Target, the phage gp6-like head-tail connector protein from Rhodoblastus acidophilus: MITVIEKASGQNLTTLATVLDELDASMDDSARLDRLIASVSSTIARFCNRTFALERVVETFDLSLRTDKLVLSRWPVTEVVSVMINGDTLAPSAWKLGVDGVVYLALPYLGVVEVDYRAGYVLPDSTDRTLPADIEQAALKLINLEWSSRGRDPLLRSEIVEGIGRTDYQVGGVAMPADVASLLAPYVLPGVA

Starting minibinder, 87 residues: HDRRIIRRLKRKLRRLERLLRRAERRAERSDDPDAEAQAPIIRYLLNQAEYYLRQFEELGDASARRQAIAFIKAVERAINAFERKFR

The predicted pose of the binder on its target:
Amino acid sequence: MITVIEKASGQNLTTLATVLDELDASMDDSARLDRLIASVSSTIARFCNRTFALERVVETFDLSLRTDKLVLSRWPVTEVVSVMINGDTLAPSAWKLGVDGVVYLALPYLGVVEVDYRAGYVLPDSTDRTLPADIEQAALKLINLEWSSRGRDPLLRSEIVEGIGRTDYQVGGVAMPADVASLLAPYVLPGVA
Amino acid sequence: HDRRIIRRLKRKLRRLERLLRRAERRAERSDDPDAEAQAPIIRYLLNQAEYYLRQFEELGDASARRQAIAFIKAVERAINAFERKFR
């Protein structure tokens, strides 16, 4: 079980400034683009079955086996603040965060373990960003696709041009385009069993 | 029953570990930041697979079996994608 104890300021996988430049769009559209950025970011998070933004969380394990290795549910792990075993906080010398993201315990334990840690990416609204470029590229591709489809008004262009026929096209559903799904594939976590 | 399945999954994980170490070495020698970003993700998936396989082995839990298999498949897909992209 995870409890978020320090939330990220936002969850957006790109910035308005980047989107305006990418689309050659006007600040007059900023409110619509902000909503689109948020919507696309949420869609990608759901597709990948994870939260990307760097947050501080407490993860609780109920260990039925003596366990000396803890694999945390949020990744990448940037910092482990504390490890508490059955209500007692371990000294920092009793655990370490491995380069592989695993928390190694000096002794095997049973019972309730609580790990207080920071995990995720610094998002593009910060100059210290760590979000992989492929994830932002996926967001920009989806934003561009949705924004471009606004120029195709099916109702106005479904006014049947007499003598030429109808142009039918589908507004894309929730389905992820193949090129976007390919960019995101390394970052998708398996769902609940 | 379970012992045969566990041995098979352990063999598969050992093979995936070898492939992942190769991918990690290529990422280290690569001047491609995408390879350097992806290899640790695959390592995380493998760590999850190993964790759930241990839970299955020790407790016989069907949920742990399904989770172990799901993460093993995720590792396979991720390694295959890595090898295609970063020859």

The site took in the target's loop residues Leu65, Val71 to Trp75 and Asp100, along with helical Asp134 and the stretch from Pro186 to Pro190. The binder met it mainly with helix 2, while helix 3 lay against the target's Pro190 and reached Asp134. All structures and binding outcomes here were computed, with no experimental measurements behind them.

## Mutant 1: position 34

D34N gave a likely better binder than the starting design. Asp34, in the binder's helix 2, had made no lasting contact, whereas Asn34 hydrogen-bonded to the target's Asp134. Replacing a carboxylate with an amide probably eased charge repulsion while supplying a donor. Although binder Asn47 lost its hydrogen bond to the target's Asp100 backbone, this mutant became the incumbent.

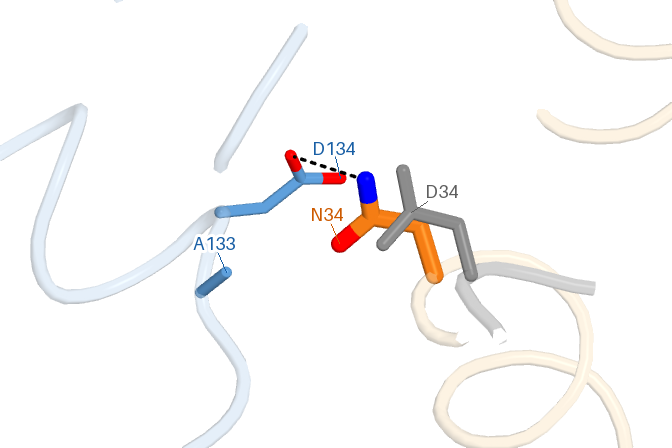
D34N near the target's Ala133 and Asp134, with the old side chain gray, the new one orange and target residues blue. Here and below, any dashes link polar atoms that lie close in one sampled model; only those that persist from model to model count as bonds in the text.

## Mutant 2: positions 47 and 59

In the calculations, N47S with L59P appeared to compromise binding. On helix 2, Ser47 hydrogen-bonded to the target's Asp100 but gave up Asn47's contacts with Val71 and Val102. Pro59 lost Leu59's hold on the target's Ser64 and Leu65, and proline can also distort a helix. Either swap could have been responsible, and neither was kept.

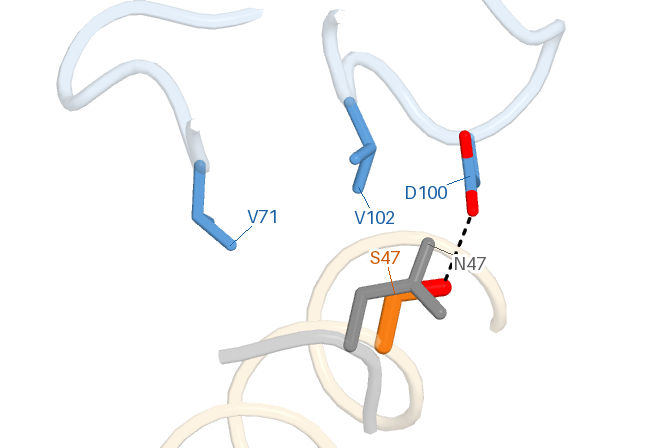
N47S with the target's Val71, Asp100 and Val102.

## Mutant 3: positions 44 and 48

The Y44W, Q48N mutant showed essentially unchanged predicted binding. In mid-helix 2, Tyr44 had hydrogen-bonded to the target's backbone at Leu72 and Ser73. Trp44 kept only the Leu72 bond, stayed against Trp75 and Leu189, and traded Val71 for contact with Ser73 and Arg74. The shorter Asn48 lost Gln48's bond to Leu72 and only grazed Val71. The broader ring may have offset those losses, but the incumbent stayed.

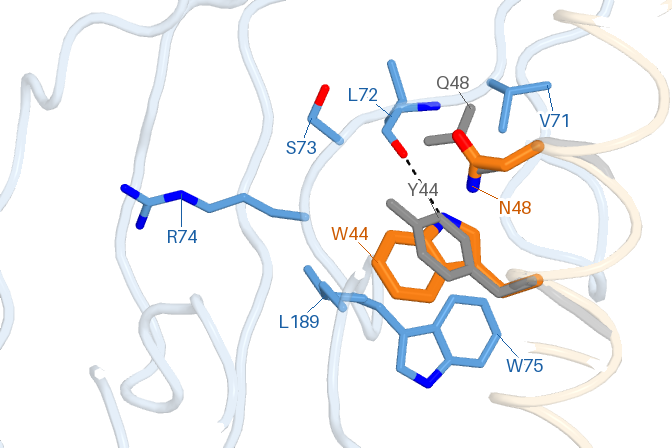
Y44W and Q48N beside the target's Val71 to Trp75 and Leu189.

## Mutant 4: positions 45 and 51

The L45Y, Y51H mutant was predicted to bind less strongly than the incumbent. Both helix 2 positions gained contacts: Tyr45 hydrogen-bonded to the target's backbone at Pro186 and Val188, and His51 settled against Val71. However, binder Tyr44 lost its Ser73 bond and Leu189 contact, and binder Asn47 left Val71. The pair may have disturbed its neighbours, and it was dropped.

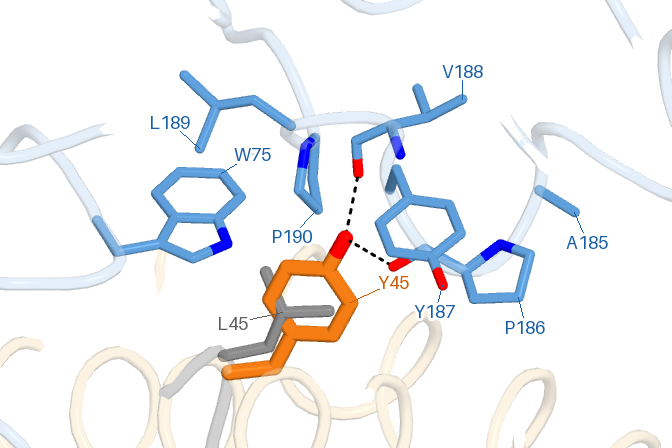
L45Y with the target's Trp75 and Ala185 to Pro190.

## Mutant 5: positions 37 and 85

A37M with K85F made a likely poorer binder. Met37, in helix 2, touched the target's Pro132 just as alanine had. Phe85, in helix 3, gave up Lys85's salt bridge to the target's Asp134 and found no new partner. Both swaps added greasy bulk for no evident return, though their effects could not be separated. Neither was retained.

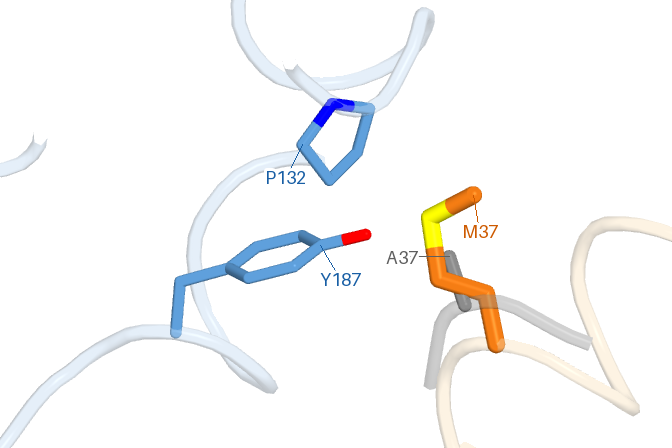
A37M near the target's Pro132 and Tyr187.

## Mutant 6: positions 34 and 44

N34Y with Y44W appeared to compromise modelled binding severely. Tyr34 only brushed the target's Asp134, losing the asparagine's hydrogen bond, and Trp44 again kept the Leu72 bond without the one to Ser73. A new bond from binder Gln38 to the target's Tyr187 did not rescue it. Since Trp44 had been tolerated in mutant 3, suspicion fell on Tyr34, though it was not tested alone. The pair was discarded.

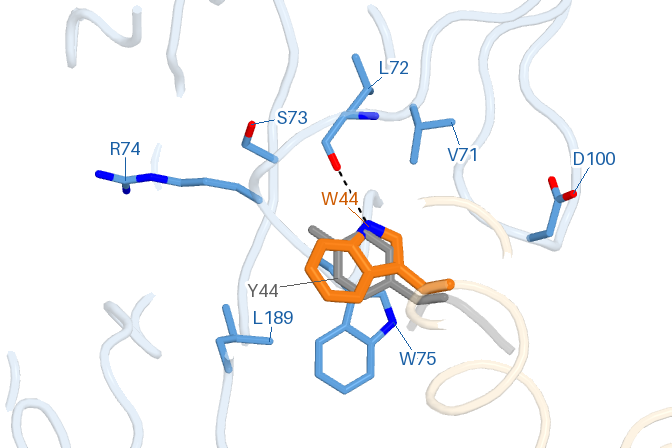
Y44W among the target's Val71 to Trp75, Asp100 and Leu189.

## Mutant 7: position 59

The L59K mutant showed poorer predicted binding and was set aside. Leu59, late in helix 2, had rested against the target's Ser64 and Leu65. Lysine hydrogen-bonded to Ser64 but lost the Leu65 contact. A polar bond that must compete with water was probably a poor exchange for contact between leucines.

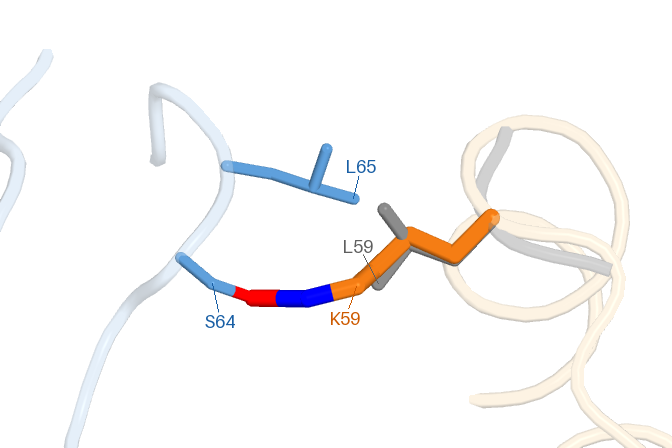
L59K beside the target's Ser64 and Leu65.

## Mutant 8: position 85

The K85N mutant seemed, by prediction, to bind about as strongly as the incumbent. The salt bridge from helix 3 to the target's Asp134 disappeared, and binder Asn47 lost touch with the target's Val102. That suggested the bridge contributed little, and that its loss alone was unlikely to explain mutant 5. Lys85 stayed.

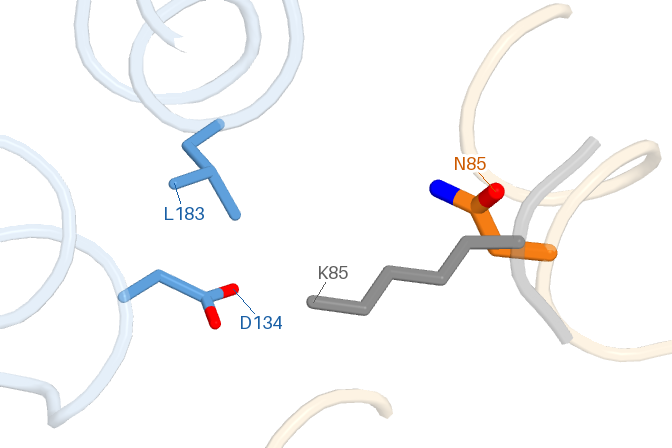
K85N near the target's Asp134 and Leu183.

## Mutant 9: position 45

L45W produced a likely poorer binder. Leu45 had only skimmed the target's Leu189 and Pro190, while tryptophan lay against Pro186, Val188 and Pro190. As in mutant 4, though, binder Tyr44 lost the target's Leu189. A large ring here plausibly interfered with how helix 2 sat, so leucine remained.

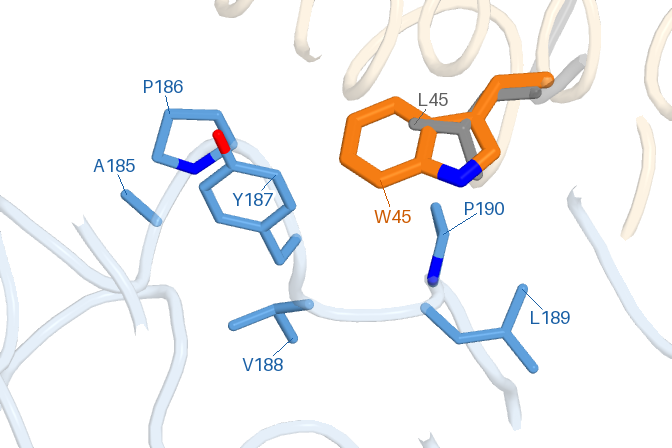
L45W along the target's Ala185 to Pro190.

## Mutant 10: position 47

N47H appeared to boost computed binding. Histidine kept the asparagine's contacts with the target's Val71 and Val102, and also leaned on Asp100 and hydrogen-bonded to it. Its ring probably suited this mixed patch by offering a flat face to the valines and a donor to the acid, where Ser47 had managed only the Asp100 side. This became the incumbent.

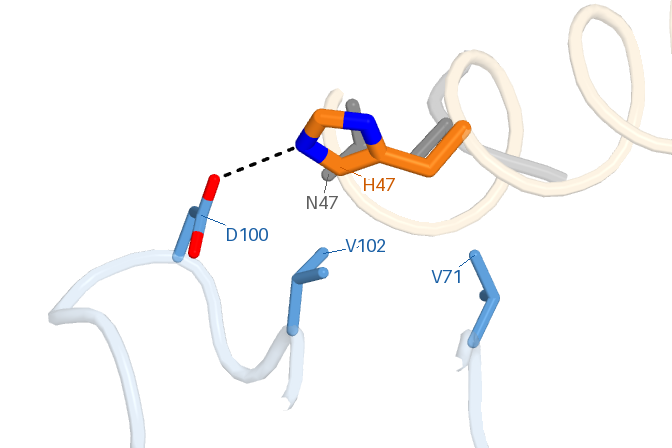
N47H with the target's Val71, Asp100 and Val102.

## Mutant 11: positions 51 and 87

The Y51V, R87G mutant showed better predicted binding, and both swaps were carried forward. Tyr51 had no persistent contact in the incumbent, while the compact Val51 nestled against the target's Val71. Residue 87, at the binder's C-terminal tip, held no stable contact as either arginine or glycine. The valine pairing was the visible explanation, but an indirect effect of removing the arginine could not be excluded.

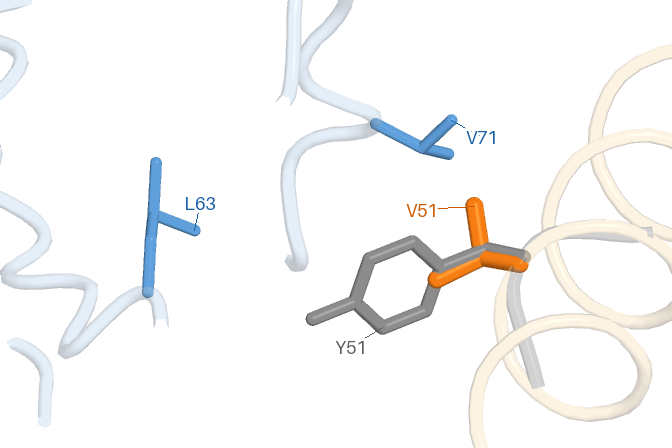
Y51V near the target's Leu63 and Val71.

## Mutant 12: positions 67 and 85

The Q67I, K85M mutant was expected to bind about as strongly as the incumbent. On helix 3, Ile67 firmed up a glancing contact with the target's Val192, which binder Phe71 now also reached. Met85 lost the salt bridge and only grazed the target's Asp134 and Ser182. The extra contact near the target's terminus brought no net benefit, and neither swap was adopted.

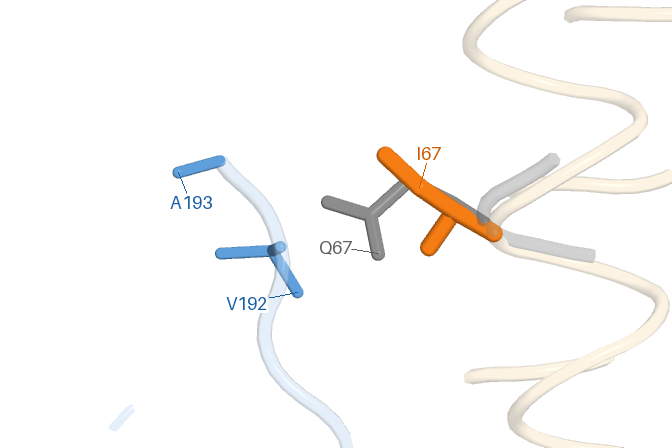
Q67I near the target's Val192 and Ala193.

## Mutant 13: positions 40 and 71

P40G with F71W gave a likely better binder, which became the incumbent. In helix 3, binder Trp71 covered the target's Leu189 as well as Pro190, where phenylalanine had reached only Pro190. In helix 2, Gly40 gave up most of proline's contact with the target's Trp75, and Tyr44 let go of Leu189. The larger ring may have covered this hydrophobic patch better, or removing proline may have relaxed the helix; neither swap was tested alone.

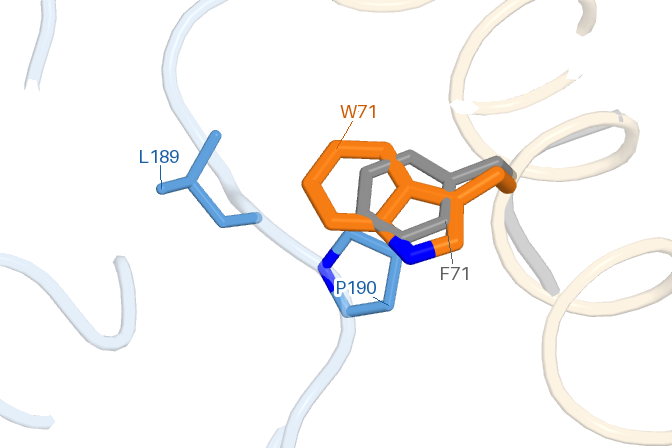
F71W against the target's Leu189 and Pro190.

## Mutant 14: positions 59 and 78

L59E with A78K appeared to compromise predicted binding badly. Glu59 kept the target's Leu65 and hydrogen-bonded to Ser64. In helix 3, Lys78 traded alanine's contact with the target's Pro186 for bonds to the Ala185 and Val188 backbone. Meanwhile binder Ile41 left Pro186, Ala70 left Pro190, and Gln48 lost its Leu72 bond. Charged groups at these nonpolar contacts may have unseated the helices, and both were rejected.

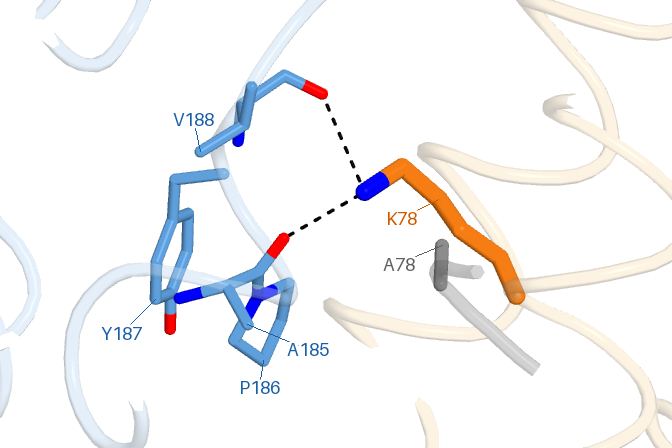
A78K beside the target's Ala185 to Val188.

## Mutant 15: positions 44 and 47

The Y44R, H47M mutant showed much poorer modelled binding and was not kept. Arg44 retained the target's Trp75 and the Leu72 bond but lost Val71 and the Ser73 bond. Met47 touched only Val102, with no donor for Asp100. Farther along helix 2, Asn34 also came away from the target's Asp134, suggesting that replacing both rings had shifted the helix.

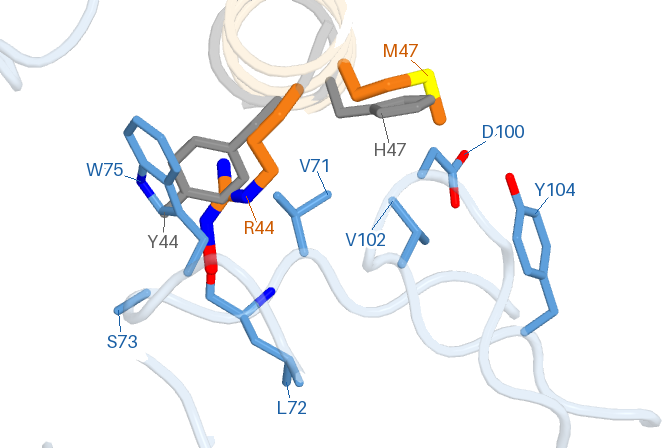
Y44R and H47M with the target's Val71 to Ser73, Trp75, Asp100, Val102 and Tyr104.

## The overall best

Mutant 13 finished on top, carrying D34N, P40G, N47H, Y51V, F71W and R87G. It was predicted to bind far better than the start, with a confidently modelled interface.

Final sequence: HDRRIIRRLKRKLRRLERLLRRAERRAERSDDPNAEAQAGIIRYLLHQAEVYLRQFEELGDASARRQAIAWIKAVERAINAFERKFG

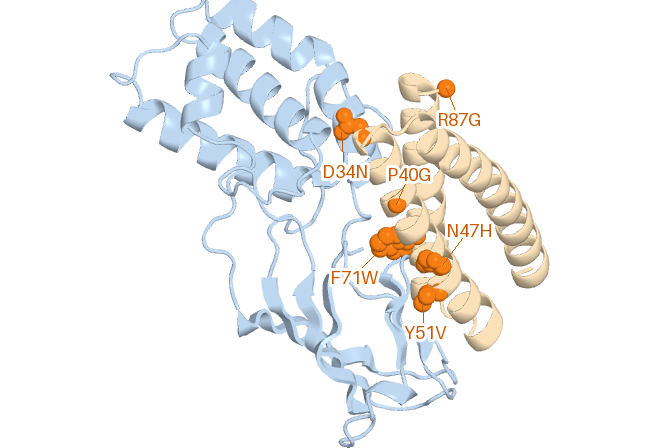
The final complex, with the target pale blue, the binder pale orange and side chains that differ from the start as orange spheres.

## What the predictions favored

On the binder's helix 2, the clearest preferences were a small neutral donor at 34 (Asn) for the target's Asp134, a polar ring at 47 (His) spanning Val71, Asp100 and Val102, and leucine at 59 against Leu65. The centre of the interface rested on binder Ile41 and Tyr44 against the target's Trp75, with Tyr44 and Gln48 bonding to the adjoining loop backbone. An aromatic at 44 seemed suitable, and tryptophan was tolerated in one pairing.

On evidence from paired swaps only, the predictions also favored a compact hydrophobe at binder 51 and a large aromatic at binder 71 over the target's Leu189 and Pro190. Alanines at binder 70, 74 and 78 lay close against the target's prolines, while the Lys85 salt bridge looked dispensable.

The predictions argued against bulky rings at binder 45 and lysine at 59. Less certainly, they disfavored tyrosine at 34, proline or glutamate at 59, lysine at 78, and replacing the rings at 44 and 47 together. New contacts often failed to pay off when established ones were lost in exchange.